# Nanobody variants against an HTH marR-type domain-containing protein

The target is an HTH marR-type domain-containing protein from Actinomycetes.

Target sequence: MTERDDFWLEEDELAAFMSLMSVNVRLTNILDAQLRDDAKLSFFEYTVLSRLSEAENHEMRMRDLAITANGSLSRLSQVVTRLERQGWVVRRPCPNDGRTTMAHLTDSGWDKVVETAPGHAKQARRSVIDNLTRAQIHQMTQINERIIKAIEADERYGGRY

Starting nanobody and first template, numbered sequentially along the chain: QVQLQESGGGLVQPGGSLRLSCAASGRTRNIIAMSWFRQAPGKEREFVAVAFRGSDKTFYADSVQGRFTVSRDDAKNTVYLQMNSLKPEDTAVYYCAIGGLRGGVPSPDYWGQGTQVTVSS

Co-folded model of the target and the binder:
């Protein structure tokens, strides 16, 4: 195993790193634009709704929801307040722990996810999948899994991602 | 887990109709999207139609819009595809696919073994 103990990236390493960072920013921006245009949702709002729709009984502890939505608990609380005003989410005390708050996706929230998901999938195909060969799709999965694993194993900054 | 069984395929003349069925069994409580895909010889599998649990929303590929109708019987965990005005280009193996949402998009987690539809004179 060879590890570099310096701050220098080779030309091809820098190109790979910078292109990955650019994809992260640009992809998030276009997905946010699509959701705002088609559903009047921000990307983070849709992520919250979709994570709740994927959870057992359409509910999740707020702390766990923040982790899966890649946001702070503070940011999540602000978003959930907006989603509650729309009638899509409600907060409830946890039955076994009164200090813990559960977020629950309402029937109306479920309808919002269902009507939004197909258009979001079409955008993901247009922006990413349809532009790649089958081999590139498989390699991208492997590359991303390795990077995510390294991020999650980081003793200082990892753990919940 | 979930087992899917398609039925209703067959040989039909152009302009005819067929009705496909796909029955789901096993752990079906989290079924959200029930879809039909098709694959013609030498072609990639393509989306045909989808219905969602708890919603009136249905979606269709452009090539079948107005000719095909997807519907569900939730009590029987069954999705149907009514295919009218069939054309030779509709000839394919038709697959039922069901699943939930992953990453905010529909995910076909379980696939049937397929049923053949052949449209020829």
């Amino acid at each position: 195993m060879t590890e570099r103990d310096d701050f220098w990236l080779e030309e091809d390493e820098l190109a790979a790193f910078m292109s990955l960072m650019s994809v992260n920013v640009r992809l998030t921006n276009i997905l946010d634009a699509q959701l705002r245009d088609d559903a009047k949702l921000s990307f983070f709002e849709y992520t919250v709704l979709s994570r709740l729709s994927e959870a057992e009984n359409h509910e999740m502890r707020m702390r766990d929801l923040a982790i899966t939505a890649n946001g702070s608990l503070s940011r999540l609380s602000q978003v959930v307040t907006r989603l509650e005003r729309q009638g899509w989410v409600v907060r409830r005390p946890c039955p076994n722990d009164g200090r813990t708050t559960m977020a629950h996706l309402t029937d109306s929230g479920w309808d919002k996810v269902v009507e939004t998901a197909p258009g979001h999938a079409k955008q993901a195909r247009r922006s990413v999948i349809d532009n790649l060969t089958r081999a590139q799709i498989h390699q991208m999965t492997q590359i991303n899994e390795r990077i995510i694993k390294a991020i999650e194993a980081d003793e200082r900054y990892g753990g919940r991602y | 887990q979930v087992q899917l069984q398609e039925s209703g395929g067959g040989l039909v003349q152009p302009g005819g109709s067929l009705r496909l069925s796909c029955a789901a069994s096993g752990r079906t409580r989290n079924i959200i999207a029930m879809s039909w895909f098709r694959q013609a010889p030498g072609k990639e599998r393509e989306f045909v139609a989808v219905a969602f649990r708890g919603s009136d929303k249905t979606f269709y590929a452009d090539s079948v819009q107005g000719r095909f109708t997807v519907s569900r019987d939730d009590a029987k965990n069954t999705v149907y595809l009514q295919m009218n005005s069939l054309k030779p280009e509709d000839t394919a193996v038709y697959y039922c696919a069901i699943g939930g949402l992953r990453g905010g998009v529909p995910s076909p987690d379980y696939w049937g073994q397929g049923t053949q539809v052949t449209v020829s004179s």

All structures and binding outcomes here come from computation, not experiment.

## F to I at position 59, L to R at position 101

With I59 in CDR2 and R101 in CDR3, the nanobody is predicted to bind far more weakly. In the template, F59 rests against target P118 and L101 against target A117, both nonpolar helix residues. The variant cannot be placed reliably on the target. Losing the ring or bringing a charge to this patch could each be responsible, and the template stays.

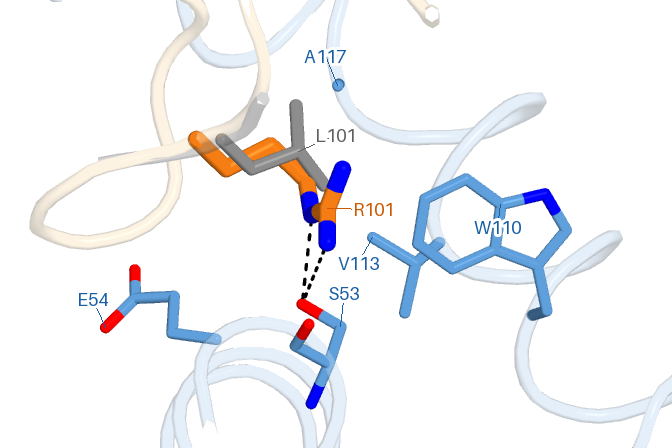
L to R at position 101 near target E54, W110 and A117, with the old side chain gray, the new one orange and target residues blue. Each close-up shows one of several predicted models, with close polar atoms joined by dashes; the text goes by what most predictions agree on, which may be fewer bonds.

## G to L at position 103

Leucine at this CDR3 position leaves predicted binding about the same. The template's G103 makes a backbone hydrogen bond to target E54. L103 keeps it, since a backbone bond needs no particular side chain, and also leans on target R51. The extra contact brings no clear benefit, so glycine is kept.

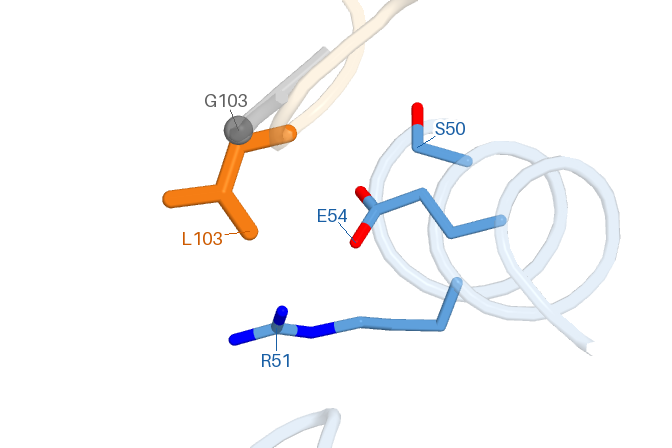
G to L at position 103, beside target S50, R51 and E54.

## I to V at position 32, G to I at position 104, V to I at position 105

These replacements, one in CDR1 and two in CDR3, are computed to be highly unfavorable. In the template, I32 touches target W110, G104 hydrogen-bonds through its backbone to target Y46, and V105 sits against target H120 and A121. The variant has no dependable binding mode and is dropped. Exchanging glycine for a branched residue is the most drastic change, but its effect is not isolated here.

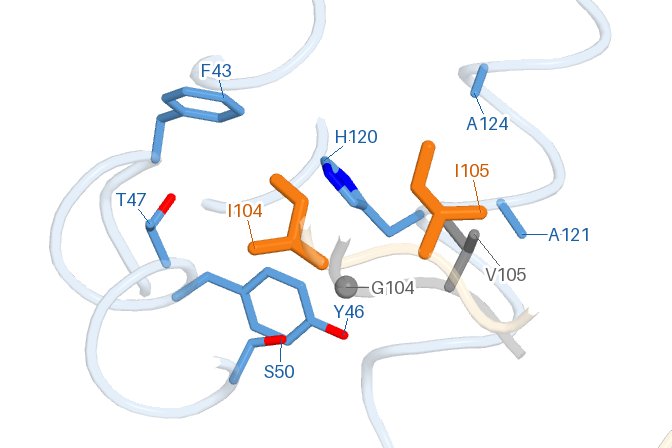
G to I at position 104 and V to I at position 105, with target Y46, H120 and A121.

## R to S at position 102, G to T at position 103

Placing S102 and T103 in CDR3 is predicted to weaken binding. S102 only grazes target E54, as R102 does, and T103 keeps the backbone hydrogen bond to that glutamate. These contacts do not explain the loss. Removing a positive charge near E54 or restricting the loop might contribute, and the template is unchanged.

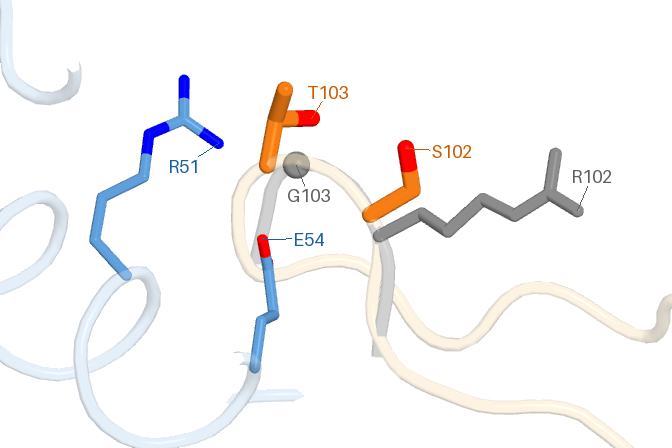
R to S at position 102 and G to T at position 103, near target R51 and E54.

## R to L at position 53, G to D at position 54, L to F at position 101

This variant, altered in CDR2 and CDR3, is predicted to bind more weakly. F101 spreads across target W110, V113, V114 and A117, where L101 reaches only A117. Binder position 53 has no stable contact before or after, while position 54 trades a faint touch on target D111 for one on W110.

The ring looks suited to this nonpolar patch, but the CDR2 replacements make the loop more negative near an acidic stretch of the target, which may offset any gain. None is carried forward.

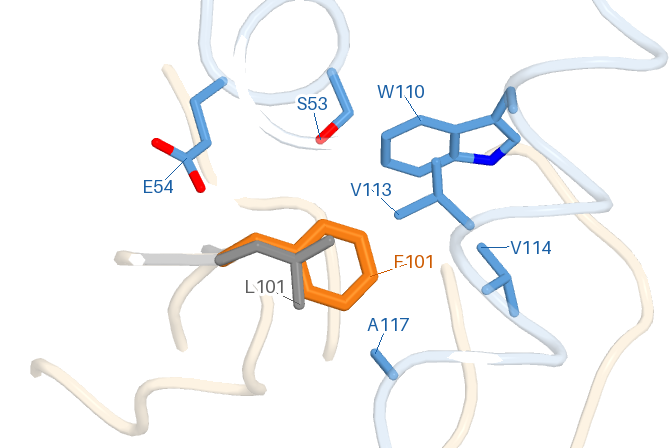
L to F at position 101, among target W110, V113, V114 and A117.

## F to P at position 59, G to R at position 104, V to E at position 105

Together, P59 in CDR2 with R104 and E105 in CDR3 are predicted to weaken binding greatly. No trustworthy complex emerges to compare with the template, where F59 meets target P118, G104 bonds to target Y46 and V105 meets target H120 and A121. Proline may distort the backbone, and the new charges may fit poorly where small neutral residues sit. The template stands.

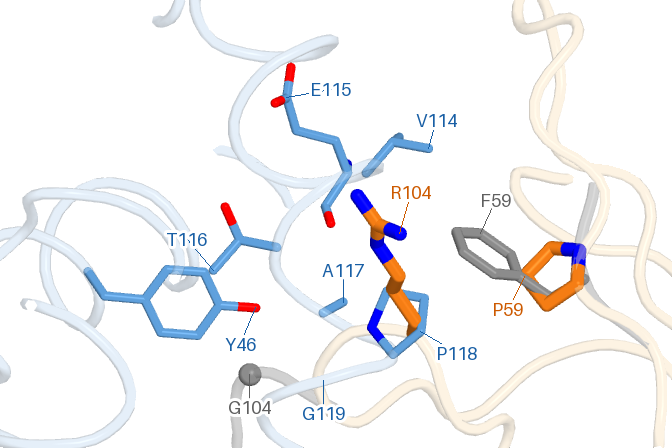
G to R at position 104 and F to P at position 59, laid onto the template's pose near target Y46, V114 and P118.

## G to L at position 104, P to L at position 106

Two leucines in CDR3 are computed to be unfavorable. L104 retains the backbone bond to target Y46 and adds contact with target F43 and T47. L106 touches target A117, as proline does, and extends to P118. Despite the wider contact, the variant is set aside. Glycine and proline both shape loops, so the cost may lie in conformation.

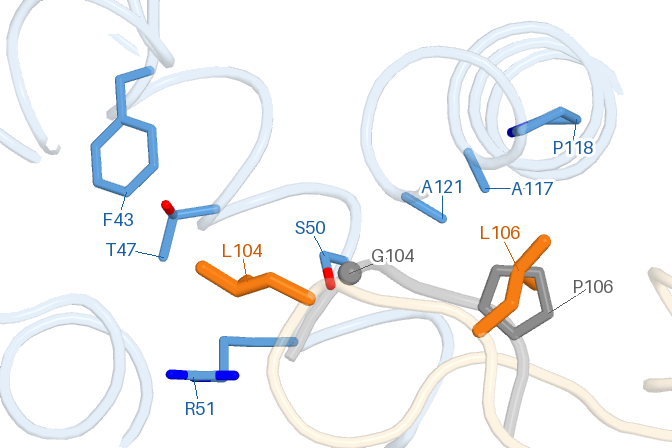
G to L at position 104 and P to L at position 106, with target F43, T47, A117 and P118.

## A to V at position 33

With valine at this CDR1 position, the nanobody is predicted to bind more tightly. Neither A33 nor V33 holds a lasting contact with the target, and the differences appear elsewhere. Binder S55 gains a hydrogen bond to target D111, binder K57 meets target V114, and binder L101 reaches target W110, while binder F52 leaves target P118.

The larger side chain probably acts indirectly, adjusting how the neighboring loops sit. This variant becomes the template.

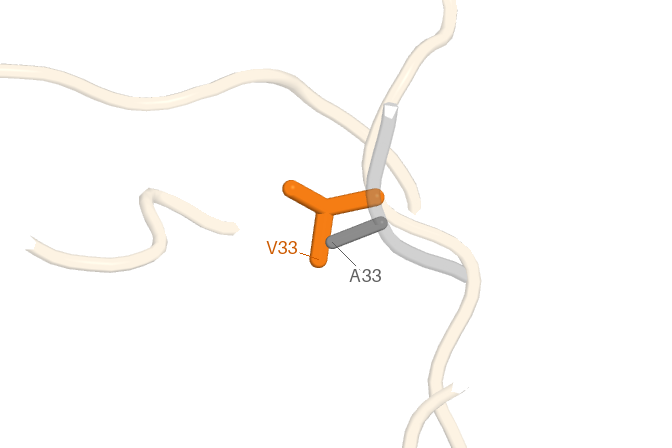
A to V at position 33, with no target residue close enough to be drawn.

## R to D at position 102, G to Y at position 104

The CDR3 pair D102 and Y104 is computed to be strongly unfavorable. In the template, R102 brushes target E54 and G104 bonds to target Y46, but the variant's placement is too uncertain to assign contacts. Aspartate could repel E54, and tyrosine could crowd the loop. Neither is retained.

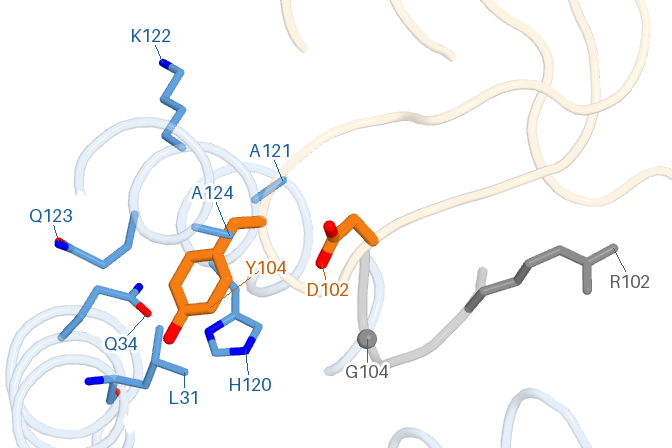
R to D at position 102 and G to Y at position 104, laid onto the template's pose near target H120, A121 and A124.

## G to Y at position 104

On its own, Y104 in CDR3 is predicted to weaken binding. It keeps glycine's backbone bond to target Y46, lies against target Y46, T47, S50 and R51, and hydrogen-bonds to R51. Meanwhile, the backbone bond to target E54 passes from binder G103 to binder L101 and R102.

The loop apparently rearranges to accommodate the ring, at a cost the new contacts do not repay. The loss is smaller than with D102 present, suggesting that aspartate adds its own penalty. G104 stays.

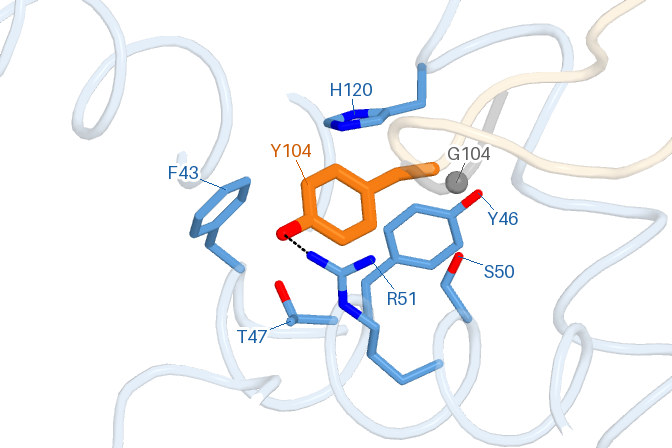
G to Y at position 104, beside target Y46, T47, S50 and R51.

## R to H at position 102

Histidine at this CDR3 position is computed to be roughly neutral. Like arginine, it makes only a glancing contact with target E54. Binder G104 gains a backbone bond to E54, while binder V105 loses contact with target H120. A full positive charge therefore seems unnecessary at position 102, though nothing argues for changing the template.

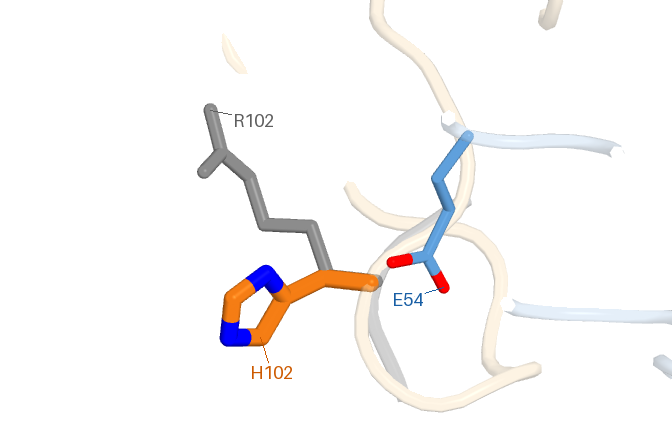
R to H at position 102, near target E54.

## G to V at position 104

Valine here in CDR3 is predicted to weaken binding sharply. The backbone bond to target Y46 survives, the side chain touches target Y46 and H120, and binder G103 gains a backbone bond to target S50. The contacts alone do not account for the drop.

Since tyrosine also fares poorly, the loop probably needs glycine's small size or backbone freedom, which branched valine particularly restricts. The template keeps G104.

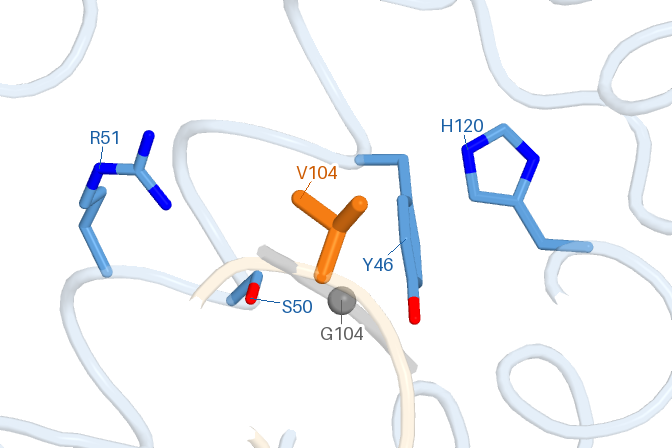
G to V at position 104, with target Y46, S50 and H120.

## I to V at position 32, K to R at position 57

Combining V32 in CDR1 with R57 in CDR2 is predicted to strengthen binding. V32 preserves the contact with target W110. R57 lies along target D111, V114 and E115, as lysine does, and adds salt bridges to D111 and E115.

A long, positive side chain suits a nonpolar residue flanked by acids. Charge pairing is thus a plausible source of the gain, although the effect of V32 cannot be separated from it. Both replacements enter the template.

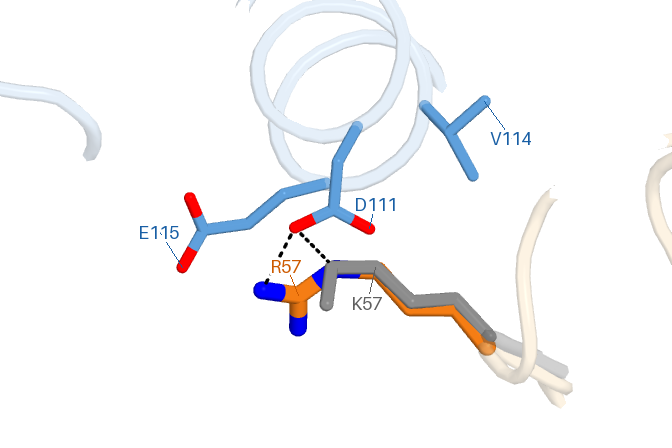
K to R at position 57, facing target D111, V114 and E115.

## F to L at position 52, R to N at position 102, G to A at position 103

A much weaker complex is predicted with L52 in CDR2 and N102 and A103 in CDR3. Locally, little changes: L52 keeps target V114 and adds P118, N102 still skims target E54, and A103 keeps the backbone bond to it.

The whole nanobody shifts, however. Binder V32 and L101 gain target V114 and A117, respectively, and framework E44 forms a salt bridge with target R134. CDR2 loses the backbone bond from R53 to target W110, the S55 contact with target V114 and the R57 salt bridge with target D111. That loosening may explain the result, but no single replacement can be blamed, and the template stays.

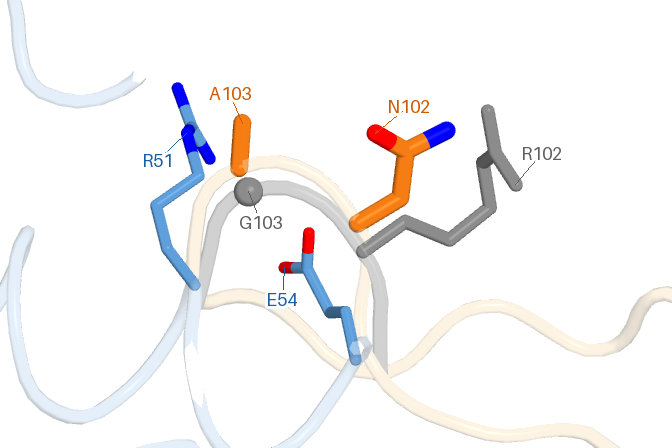
R to N at position 102 and G to A at position 103, near target R51 and E54.

## F to L at position 59, G to R at position 103, G to M at position 104

The variant carrying L59 in CDR2 with R103 and M104 in CDR3 is predicted to bind far more weakly. It finds no convincing orientation, whereas the template holds F59 against target P118 and bonds its glycines to target E54 and Y46. Losing G104 may be enough, given the single replacements there, but the other changes could contribute. All three are discarded.

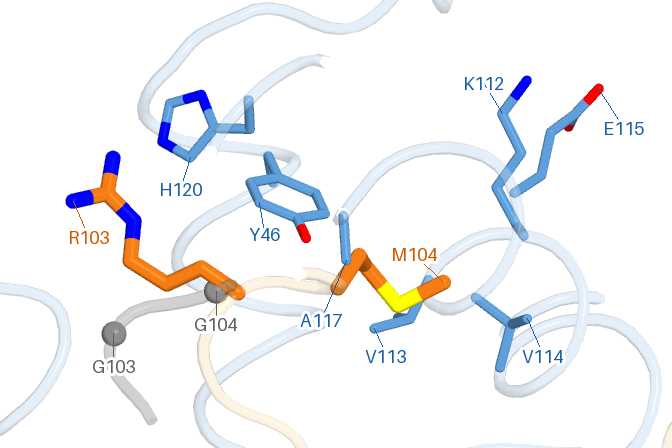
G to R at position 103 and G to M at position 104, laid onto the template's pose near target Y46, V114 and H120.

## R to K at position 57, V to I at position 105, P to T at position 108

K57 in CDR2, together with I105 and T108 in CDR3, is computed to be favorable. Lysine still lies along target D111, V114 and E115 and keeps the E115 salt bridge, though the one to D111 is lost. I105 covers target H120 and A121, as valine does. Binder position 108 has no persistent contact either way.

The contacts offer no clear explanation. Isoleucine may fill its site better, or threonine may relax the loop. Arginine is evidently not required at position 57, and this variant becomes the template.

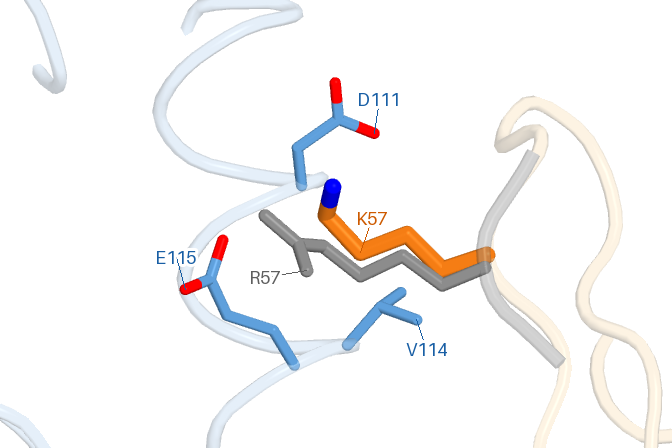
R to K at position 57, alongside target D111, V114 and E115.

## S to Y at position 55, I to T at position 105

Introducing Y55 in CDR2 and T105 in CDR3 is computed to be very unfavorable. Tyrosine still touches target V114 but lacks serine's hydrogen bond to target D111, and binder K57 loses its contacts with D111, V114 and E115. T105 remains against target H120 and A121, with a smaller, more polar side chain.

The bulky ring may displace K57, and threonine may suit its site less well. The two effects are not separated, and neither replacement is kept.

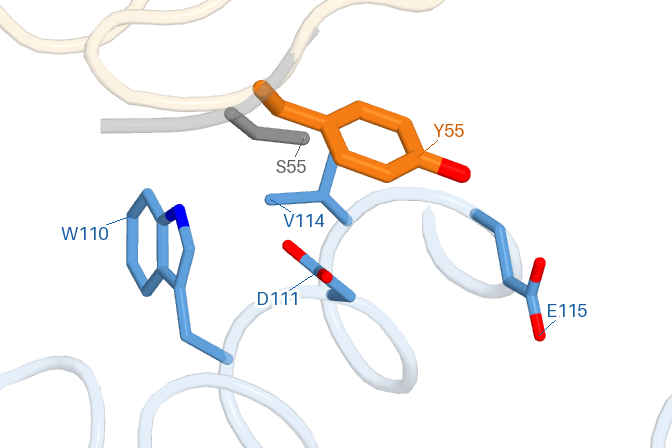
S to Y at position 55, near target W110, D111, V114 and E115.

## The final design

The best design overall is the last template, which is predicted to bind far more tightly than the start and has a confidently modelled interface. It carries I to V at position 32, A to V at position 33, V to I at position 105 and P to T at position 108.

Final sequence: QVQLQESGGGLVQPGGSLRLSCAASGRTRNIVVMSWFRQAPGKEREFVAVAFRGSDKTFYADSVQGRFTVSRDDAKNTVYLQMNSLKPEDTAVYYCAIGGLRGGIPSTDYWGQGTQVTVSS

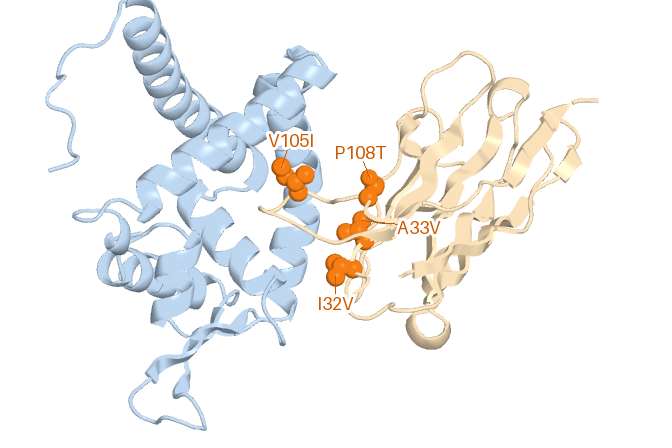
The whole final complex, with the target pale blue, the binder pale orange and side chains that differ from the start as orange spheres.

## What the predictions favor against this target

The predictions favor nonpolar side chains along the target's helical surface from W110 to A121. Binder V32 and L101 meet W110, F52 meets V114, F59 covers V114, E115 and P118, P106 meets A117, and I105 meets H120 and A121. Support for most of these identities is indirect, because they are only replaced in combination. Valine at binder position 33 helps by itself, apparently by positioning the loops.

For the acidic target residues D111 and E115, the favored arrangement is a small hydrogen-bonding serine at binder position 55 and a long, positive lysine or arginine at 57. Backbone hydrogen bonds complete the interface, from binder R53, G103 and G104 to target W110, E54 and Y46, respectively.

The clearest preference is for glycine at binder position 104, since every variant that replaces it is predicted to bind more weakly, even when it adds contacts. Histidine at 102 and leucine at 103 are tolerated without gain. More tentatively, the predictions argue against negative charge at binder positions 54 and 102, bulk at 55, polar residues at 105, and removing the rings at 52 and 59.